# Shaping a nanobody against a GIY-YIG domain-containing protein

The target is a GIY-YIG domain-containing protein.

Target sequence: MVKRYFPYKSDKAGKKFYIINNEDKKIYFGATGYEHFTEGHLDERRKLAYFSRHRNDKINDPNSSGFWSFRYLWLYPSYDQAYKKIIPILKLYHLV

Starting nanobody, numbered sequentially along its chain: EVQLVESGGGLVQAGGSLRLSCAASGFTSNILIMYWYRQAPGKEREWVAAIFSSGSTDYADSVKGRFTISRDNSKNTVYLQMNSLKPEDTAVYYCNVLRFGSLGLLESYWGQGTQVTVSS

Structure prediction before any mutation:
């Protein structure tokens, strides 16, 4: 019914999005109350501040919240572009 | 093979200055961001400064106004100019680079560090 490794708007207070992994577990990301880079203002200073303060050992792991926050919210200028860049990584790990 | 080599550390009196360098070899132009971190004895490693490939910079509050990060794209080198040094700046300073690899995966590389000691 629902797509795995696809960003849905969150049903949890304090978080903007979640994905569902292959074990049907929700992985939440994106703190509410902050404007993320992908939301259209494209603010390089906020992007840099995020990258300066967030060091995630699992930045390449699609099962981590850091992977999605980094790529879906901060790295690219739109949600559509972000997901298109994520898809090859999901295919590499045989998740889609 | 990508390698990062820090240099420029040493012993300096409080109020003095040092300039650290981080020379990168094996890199392509796919650098996203370059960092300086430091680790004092008995403490966790902490972020000091960052510079985007675009040239935008950011600093930890403890060093803002005293330290300046910069880069020389022609040499794949990042610098940390450290002025008004204090004994609490004593640490091993590490260079770190985050870049894009193939398929959009991110790659992180660390140097081995250079010691900075600030005497009172």

All structures and outcomes here are computer predictions, not laboratory measurements.

## CDR2 and its neighbours

Problem: Is the aspartate 58 to serine mutant predicted to bind more strongly?

Solution: No, it is predicted to be weaker, so the parent sequence, our best design so far, stays. Serine still meets target Leu48, but binder Tyr35 and Leu98 lose their packing against target Phe51 and Phe70, respectively. Aspartate may help orient the nanobody.

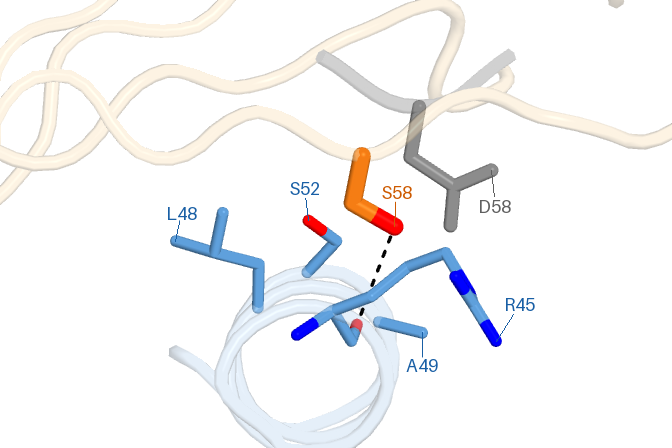
Aspartate 58 (old side chain, gray) to serine (new, orange), with target Arg45, Leu48 and Ser52 (blue). Here and below, any dashes link polar atoms that lie close in one sampled model; some don't hold up in repeat predictions, and the text doesn't count them.

Problem: Do leucine 32 to alanine, isoleucine 33 to valine, phenylalanine 52 to leucine and leucine 105 to lysine together help or hurt?

Solution: They hurt predicted binding badly, leaving no reliable complex. The original side chains offer hydrophobic surface to target residues including Leu48, Phe51 and Ile89. No single change can be blamed.

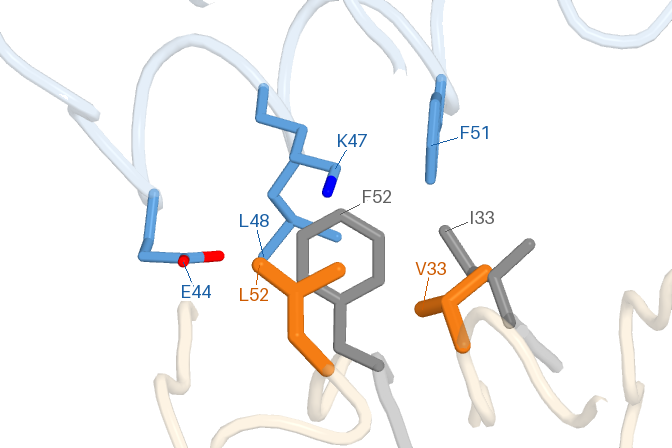
Phenylalanine 52 to leucine and isoleucine 33 to valine, with target Leu48 and Phe51.

Problem: What should we expect from phenylalanine 52 to leucine alone?

Solution: It is expected to enhance binding, and joins the parent sequence. Leucine keeps target Glu44 and Leu48 while releasing Lys47 and Phe51, and binder Ala50 now reaches target Leu48. The smaller side chain may let CDR2 settle against this helix.

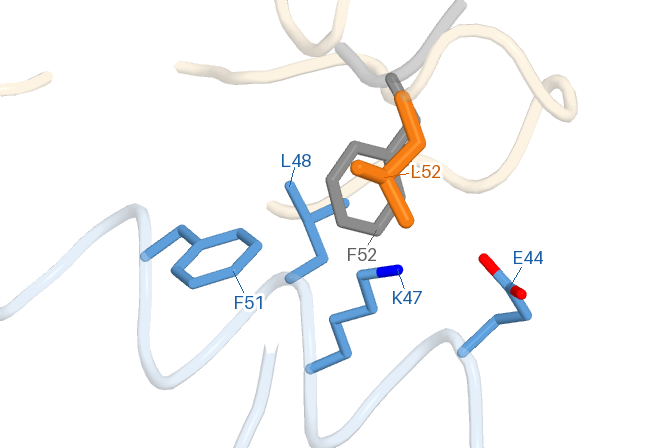
Phenylalanine 52 to leucine, with target Glu44, Lys47, Leu48 and Phe51.

## Around CDR3 and CDR1

Problem: Does glycine 101 to leucine tighten or loosen the modelled complex?

Solution: Neither; it is about the same, and glycine stays. Neither residue touches the target consistently, so the added bulk probably has nothing to grip.

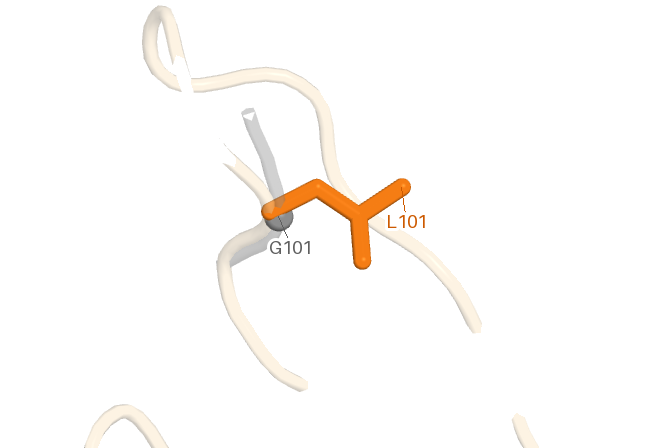
Glycine 101 to leucine, with no target residue close enough to show.

Problem: Do alanine 50 to methionine, phenylalanine 100 to valine, leucine 103 to methionine and leucine 106 to tyrosine make a stronger binder?

Solution: No, predicted binding is much weaker. Binder Met50 and Tyr106 reach more of the target, but position 100 loses target Leu75, position 103 loses target Pro88, and binder Tyr35 loses its hydrogen bond to the target's Phe51 backbone. Extra contacts need not mean a better fit.

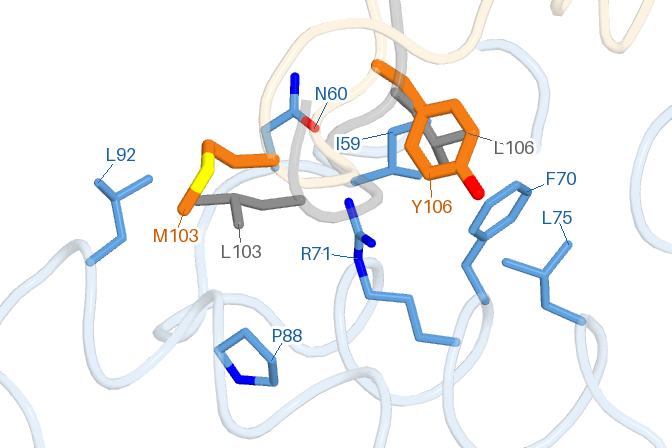
Leucine 106 to tyrosine and leucine 103 to methionine, with target Ile59, Phe70 and Leu92.

Problem: Do threonine 28 to isoleucine, leucine 32 to phenylalanine, leucine 52 to phenylalanine and serine 108 to glutamate help or hurt?

Solution: They hurt predicted binding, although binder Glu108 forms a salt bridge with target Arg55 and binder Phe32 adds target Phe51. Position 28 remains unengaged, while position 52 loses target Glu44. Undoing the earlier leucine change may contribute.

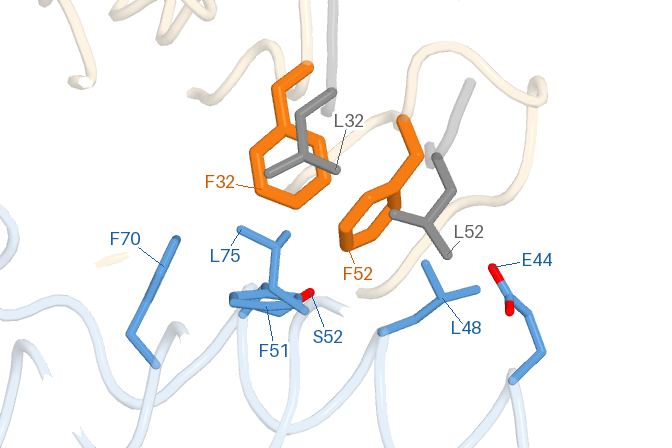
Leucines 52 and 32 to phenylalanine, with target Leu48, Phe51 and Leu75.

Problem: What is the expected effect of isoleucine 33 to valine?

Solution: It is expected to diminish binding. One carbon shorter, valine only grazes target Leu48, which isoleucine rests against, probably leaving that hydrophobic patch less well covered.

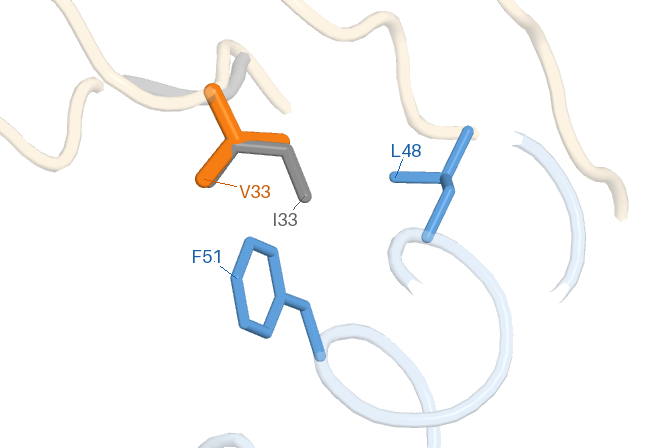
Isoleucine 33 to valine, with target Leu48 and Phe51.

Problem: Does leucine 106 to arginine tighten or loosen the modelled complex?

Solution: It loosens it greatly, and no dependable arrangement emerges. Leucine lies against target Ile59 and Arg71, where a second positive charge is likely unwelcome.

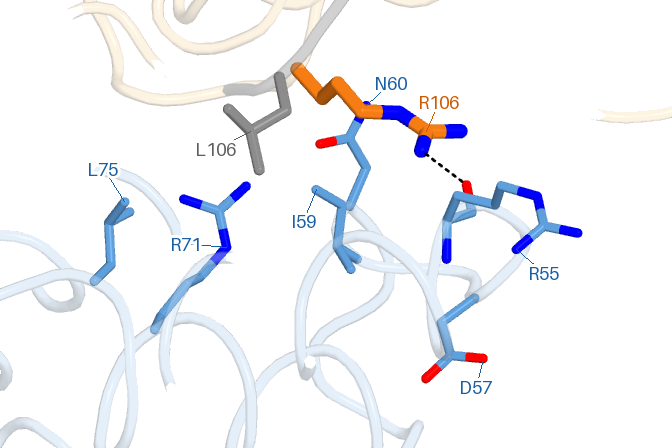
Leucine 106 to arginine, with target Ile59, Asn60 and Arg71.

Problem: Is the tyrosine 35 to histidine mutant a stronger binder?

Solution: No, it is predicted to be weaker. Tyrosine touches target Phe51 and hydrogen bonds to its backbone. Histidine bonds to target Ser52 instead, perhaps because it is too short to reach the original partner.

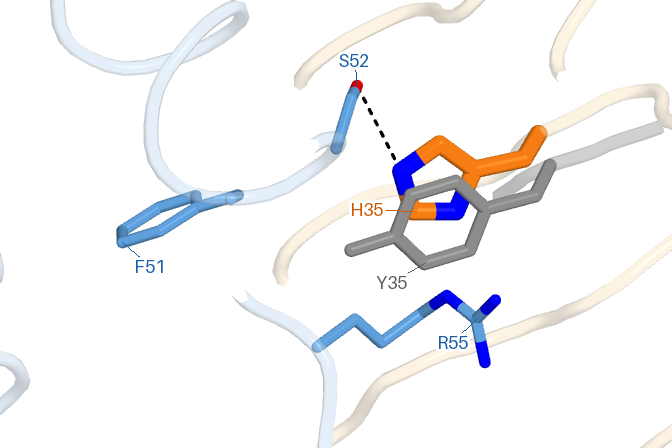
Tyrosine 35 to histidine, with target Phe51, Ser52 and Arg55.

Problem: Does leucine 105 to serine help or hurt?

Solution: It hurts predicted binding severely, and the nanobody cannot be placed reliably. Leucine nestles against target Asn60 and Ile89, a space that small, polar serine probably cannot fill.

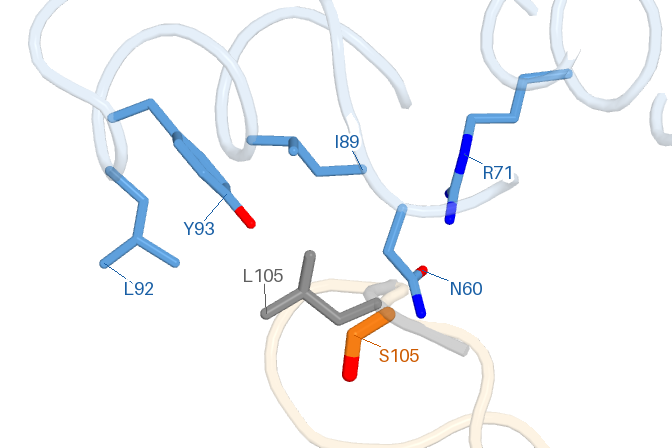
Leucine 105 to serine, with target Asn60, Ile89 and Leu92.

Problem: What should we expect from leucine 105 to aspartate?

Solution: Expected binding falls sharply. Aspartate loses target Ile89 and merely brushes Asn60 and Arg71, while binder Gly104 loses its backbone hydrogen bond to that arginine. Despite the nearby positive charge, this spot seems to need hydrophobic bulk.

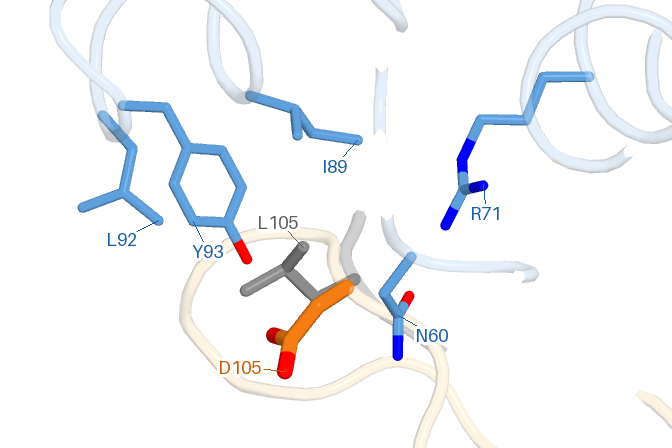
Leucine 105 to aspartate, with target Asn60, Arg71 and Ile89.

## Across the binding face

Problem: Do tyrosine 35 to asparagine, aspartate 58 to tyrosine, asparagine 96 to tyrosine and leucine 103 to glycine tighten or loosen the modelled complex?

Solution: They loosen it drastically, leaving no trustworthy structure. In the parent sequence, binder Tyr35, Asp58 and Asn96 make polar links to target Phe51, Arg53 and Arg55, respectively. Disturbing them together may be too much.

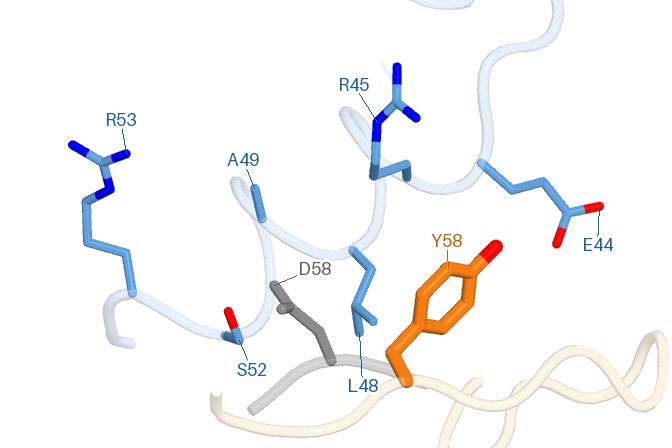
Aspartate 58 to tyrosine, with target Arg45, Leu48 and Arg53.

Problem: Do isoleucine 33 to valine, serine 56 to valine, leucine 103 to aspartate and glycine 104 to methionine make a stronger binder?

Solution: Yes, predicted binding is stronger, and all four enter the parent sequence. Binder Val56 rests on target Glu44 and Arg45, where serine made little contact. Binder Met104 keeps the backbone bond to target Arg71 and adds packing against Lys85 and Ile89, while binder Asp103 retains target Leu92 but loses Pro88. Since the valine at 33 is unfavorable alone, the other changes probably compensate.

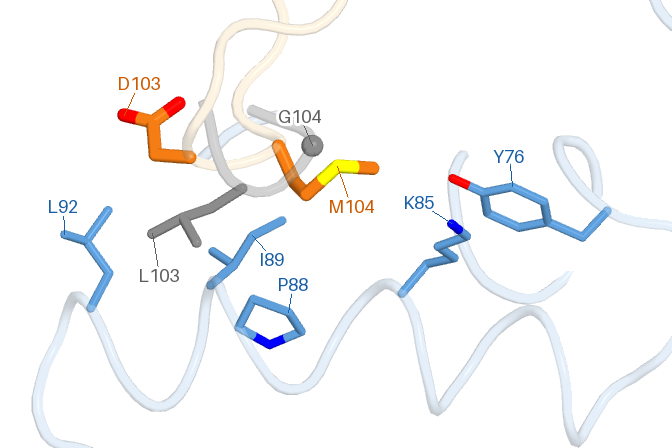
Glycine 104 to methionine and leucine 103 to aspartate, with target Lys85, Ile89 and Leu92.

Problem: Does leucine 106 to threonine help or hurt?

Solution: It hurts predicted binding. Threonine adds a hydrogen bond to target Asn60 but loses Arg71, and binder Ser54 and Asn96 lose their own hydrogen bonds. Leucine's larger nonpolar surface appears more valuable than the new bond.

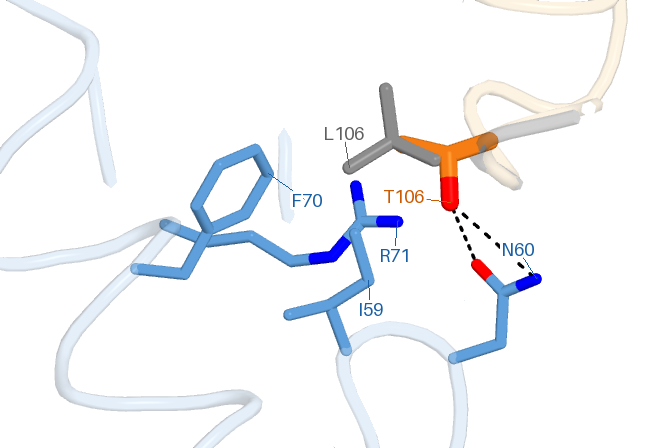
Leucine 106 to threonine, with target Ile59, Asn60, Phe70 and Arg71.

Problem: What is the expected effect of aspartate 58 to phenylalanine?

Solution: It is expected to diminish binding greatly. The ring touches target Leu48 and Ala49 but gives up the salt bridge that aspartate now makes with target Arg45. Together with the serine mutant, this suggests that negative charge matters here.

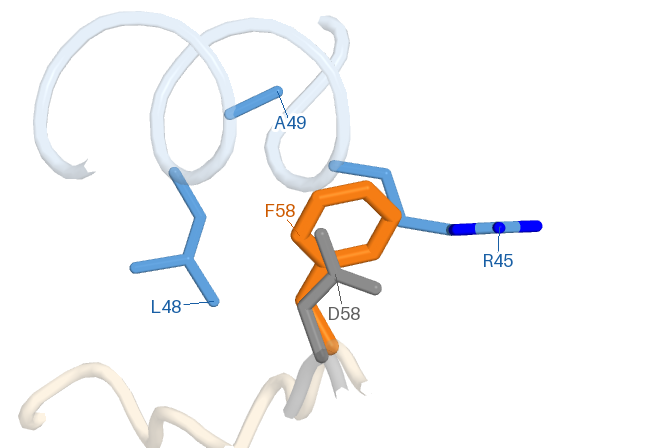
Aspartate 58 to phenylalanine, with target Arg45, Leu48 and Ala49.

Problem: Does asparagine 96 to serine tighten or loosen the modelled complex?

Solution: It tightens it, and serine joins the parent sequence. Both residues hydrogen bond to target Arg55, but binder Val33 now meets target Leu48 and Phe51, and binder Tyr35 regains its bond to that phenylalanine's backbone. The shorter side chain may let CDR1 seat better.

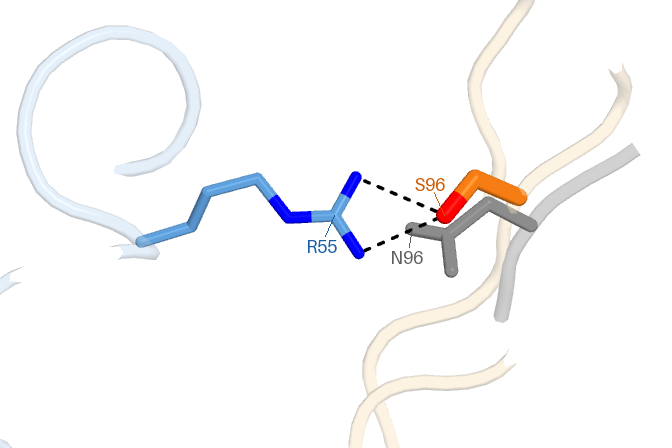
Asparagine 96 to serine, with target Arg55.

Problem: Do leucine 32 to threonine, alanine 50 to valine, serine 54 to glycine and valine 56 to arginine make a stronger binder?

Solution: No, predicted binding is far weaker, with no credible complex. Possible causes include losing binder Leu32's packing against target Phe51, Phe70 and Leu75, removing binder Ser54's bond to target Glu44, and putting positive charge beside target Arg45.

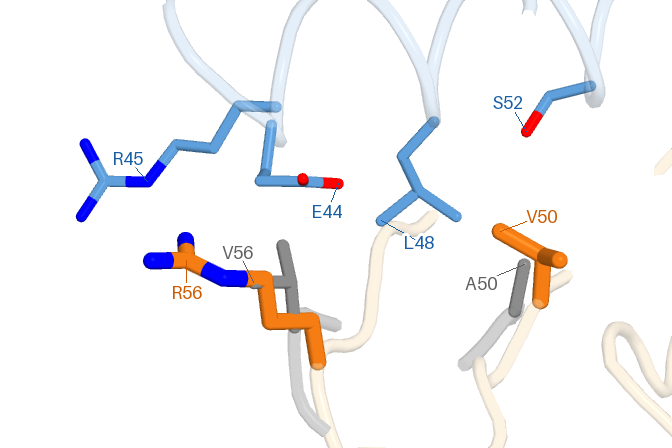
Valine 56 to arginine and alanine 50 to valine, with target Glu44, Arg45 and Leu48.

Problem: Do tyrosine 35 to phenylalanine, leucine 52 to phenylalanine, valine 56 to threonine and leucine 106 to asparagine help or hurt?

Solution: They hurt predicted binding badly, and the nanobody's placement becomes uncertain. Position 35 loses the hydroxyl that can bond to target Phe51, and position 106 turns polar beside target Ile59 and Phe70. Either could contribute, as could the other changes.

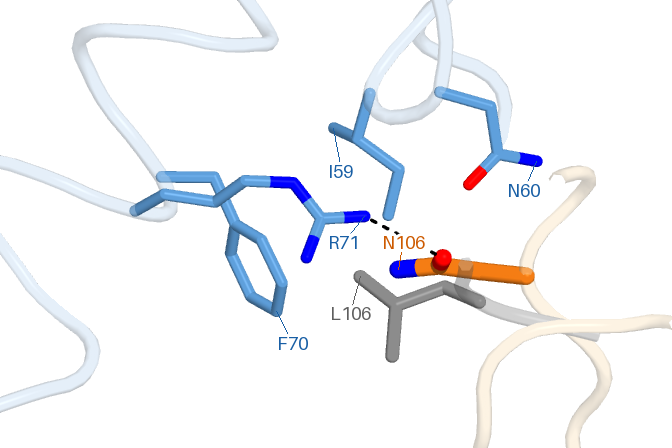
Leucine 106 to asparagine, with target Ile59, Asn60, Phe70 and Arg71.

## The whole interface

The best design overall is: EVQLVESGGGLVQAGGSLRLSCAASGFTSNILVMYWYRQAPGKEREWVAAILSSGVTDYADSVKGRFTISRDNSKNTVYLQMNSLKPEDTAVYYCSVLRFGSDMLLESYWGQGTQVTVSS

It carries Val33, Leu52, Val56, Ser96, Asp103 and Met104. Its interface is confidently modelled, and it is predicted to bind far better than the starting nanobody.

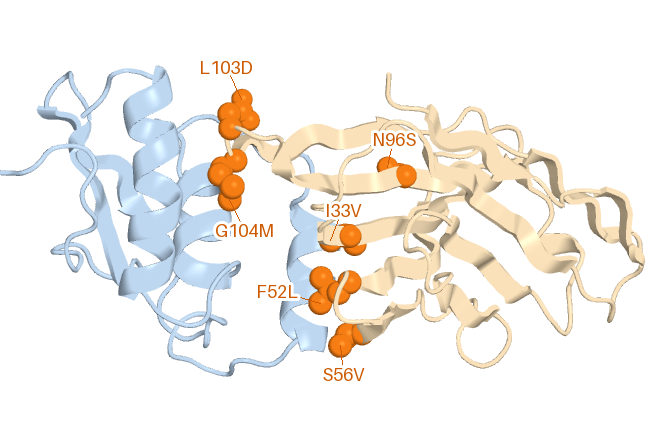
The final complex, with the target pale blue, the binder pale orange and changed side chains as orange spheres.

The predictions favor leucines at binder positions 105 and 106, the first against target Ile89, Leu92 and Tyr93, the second against target Ile59, Phe70 and Arg71. Along the target helix bearing Leu48 and Phe51, they favor leucine over phenylalanine at binder position 52, a hydrogen-bonding tyrosine at 35 and aspartate at 58, although its salt bridges vary between models and are absent from the final one. A small, polar serine at 96 suits target Arg55. Binder Val56, Asp103 and Met104 are supported only as a group, alongside Val33.

The predictions argue against polar or charged side chains at binder positions 105 and 106, against removing the charge at 58, and against shortening 33 or 35 in isolation.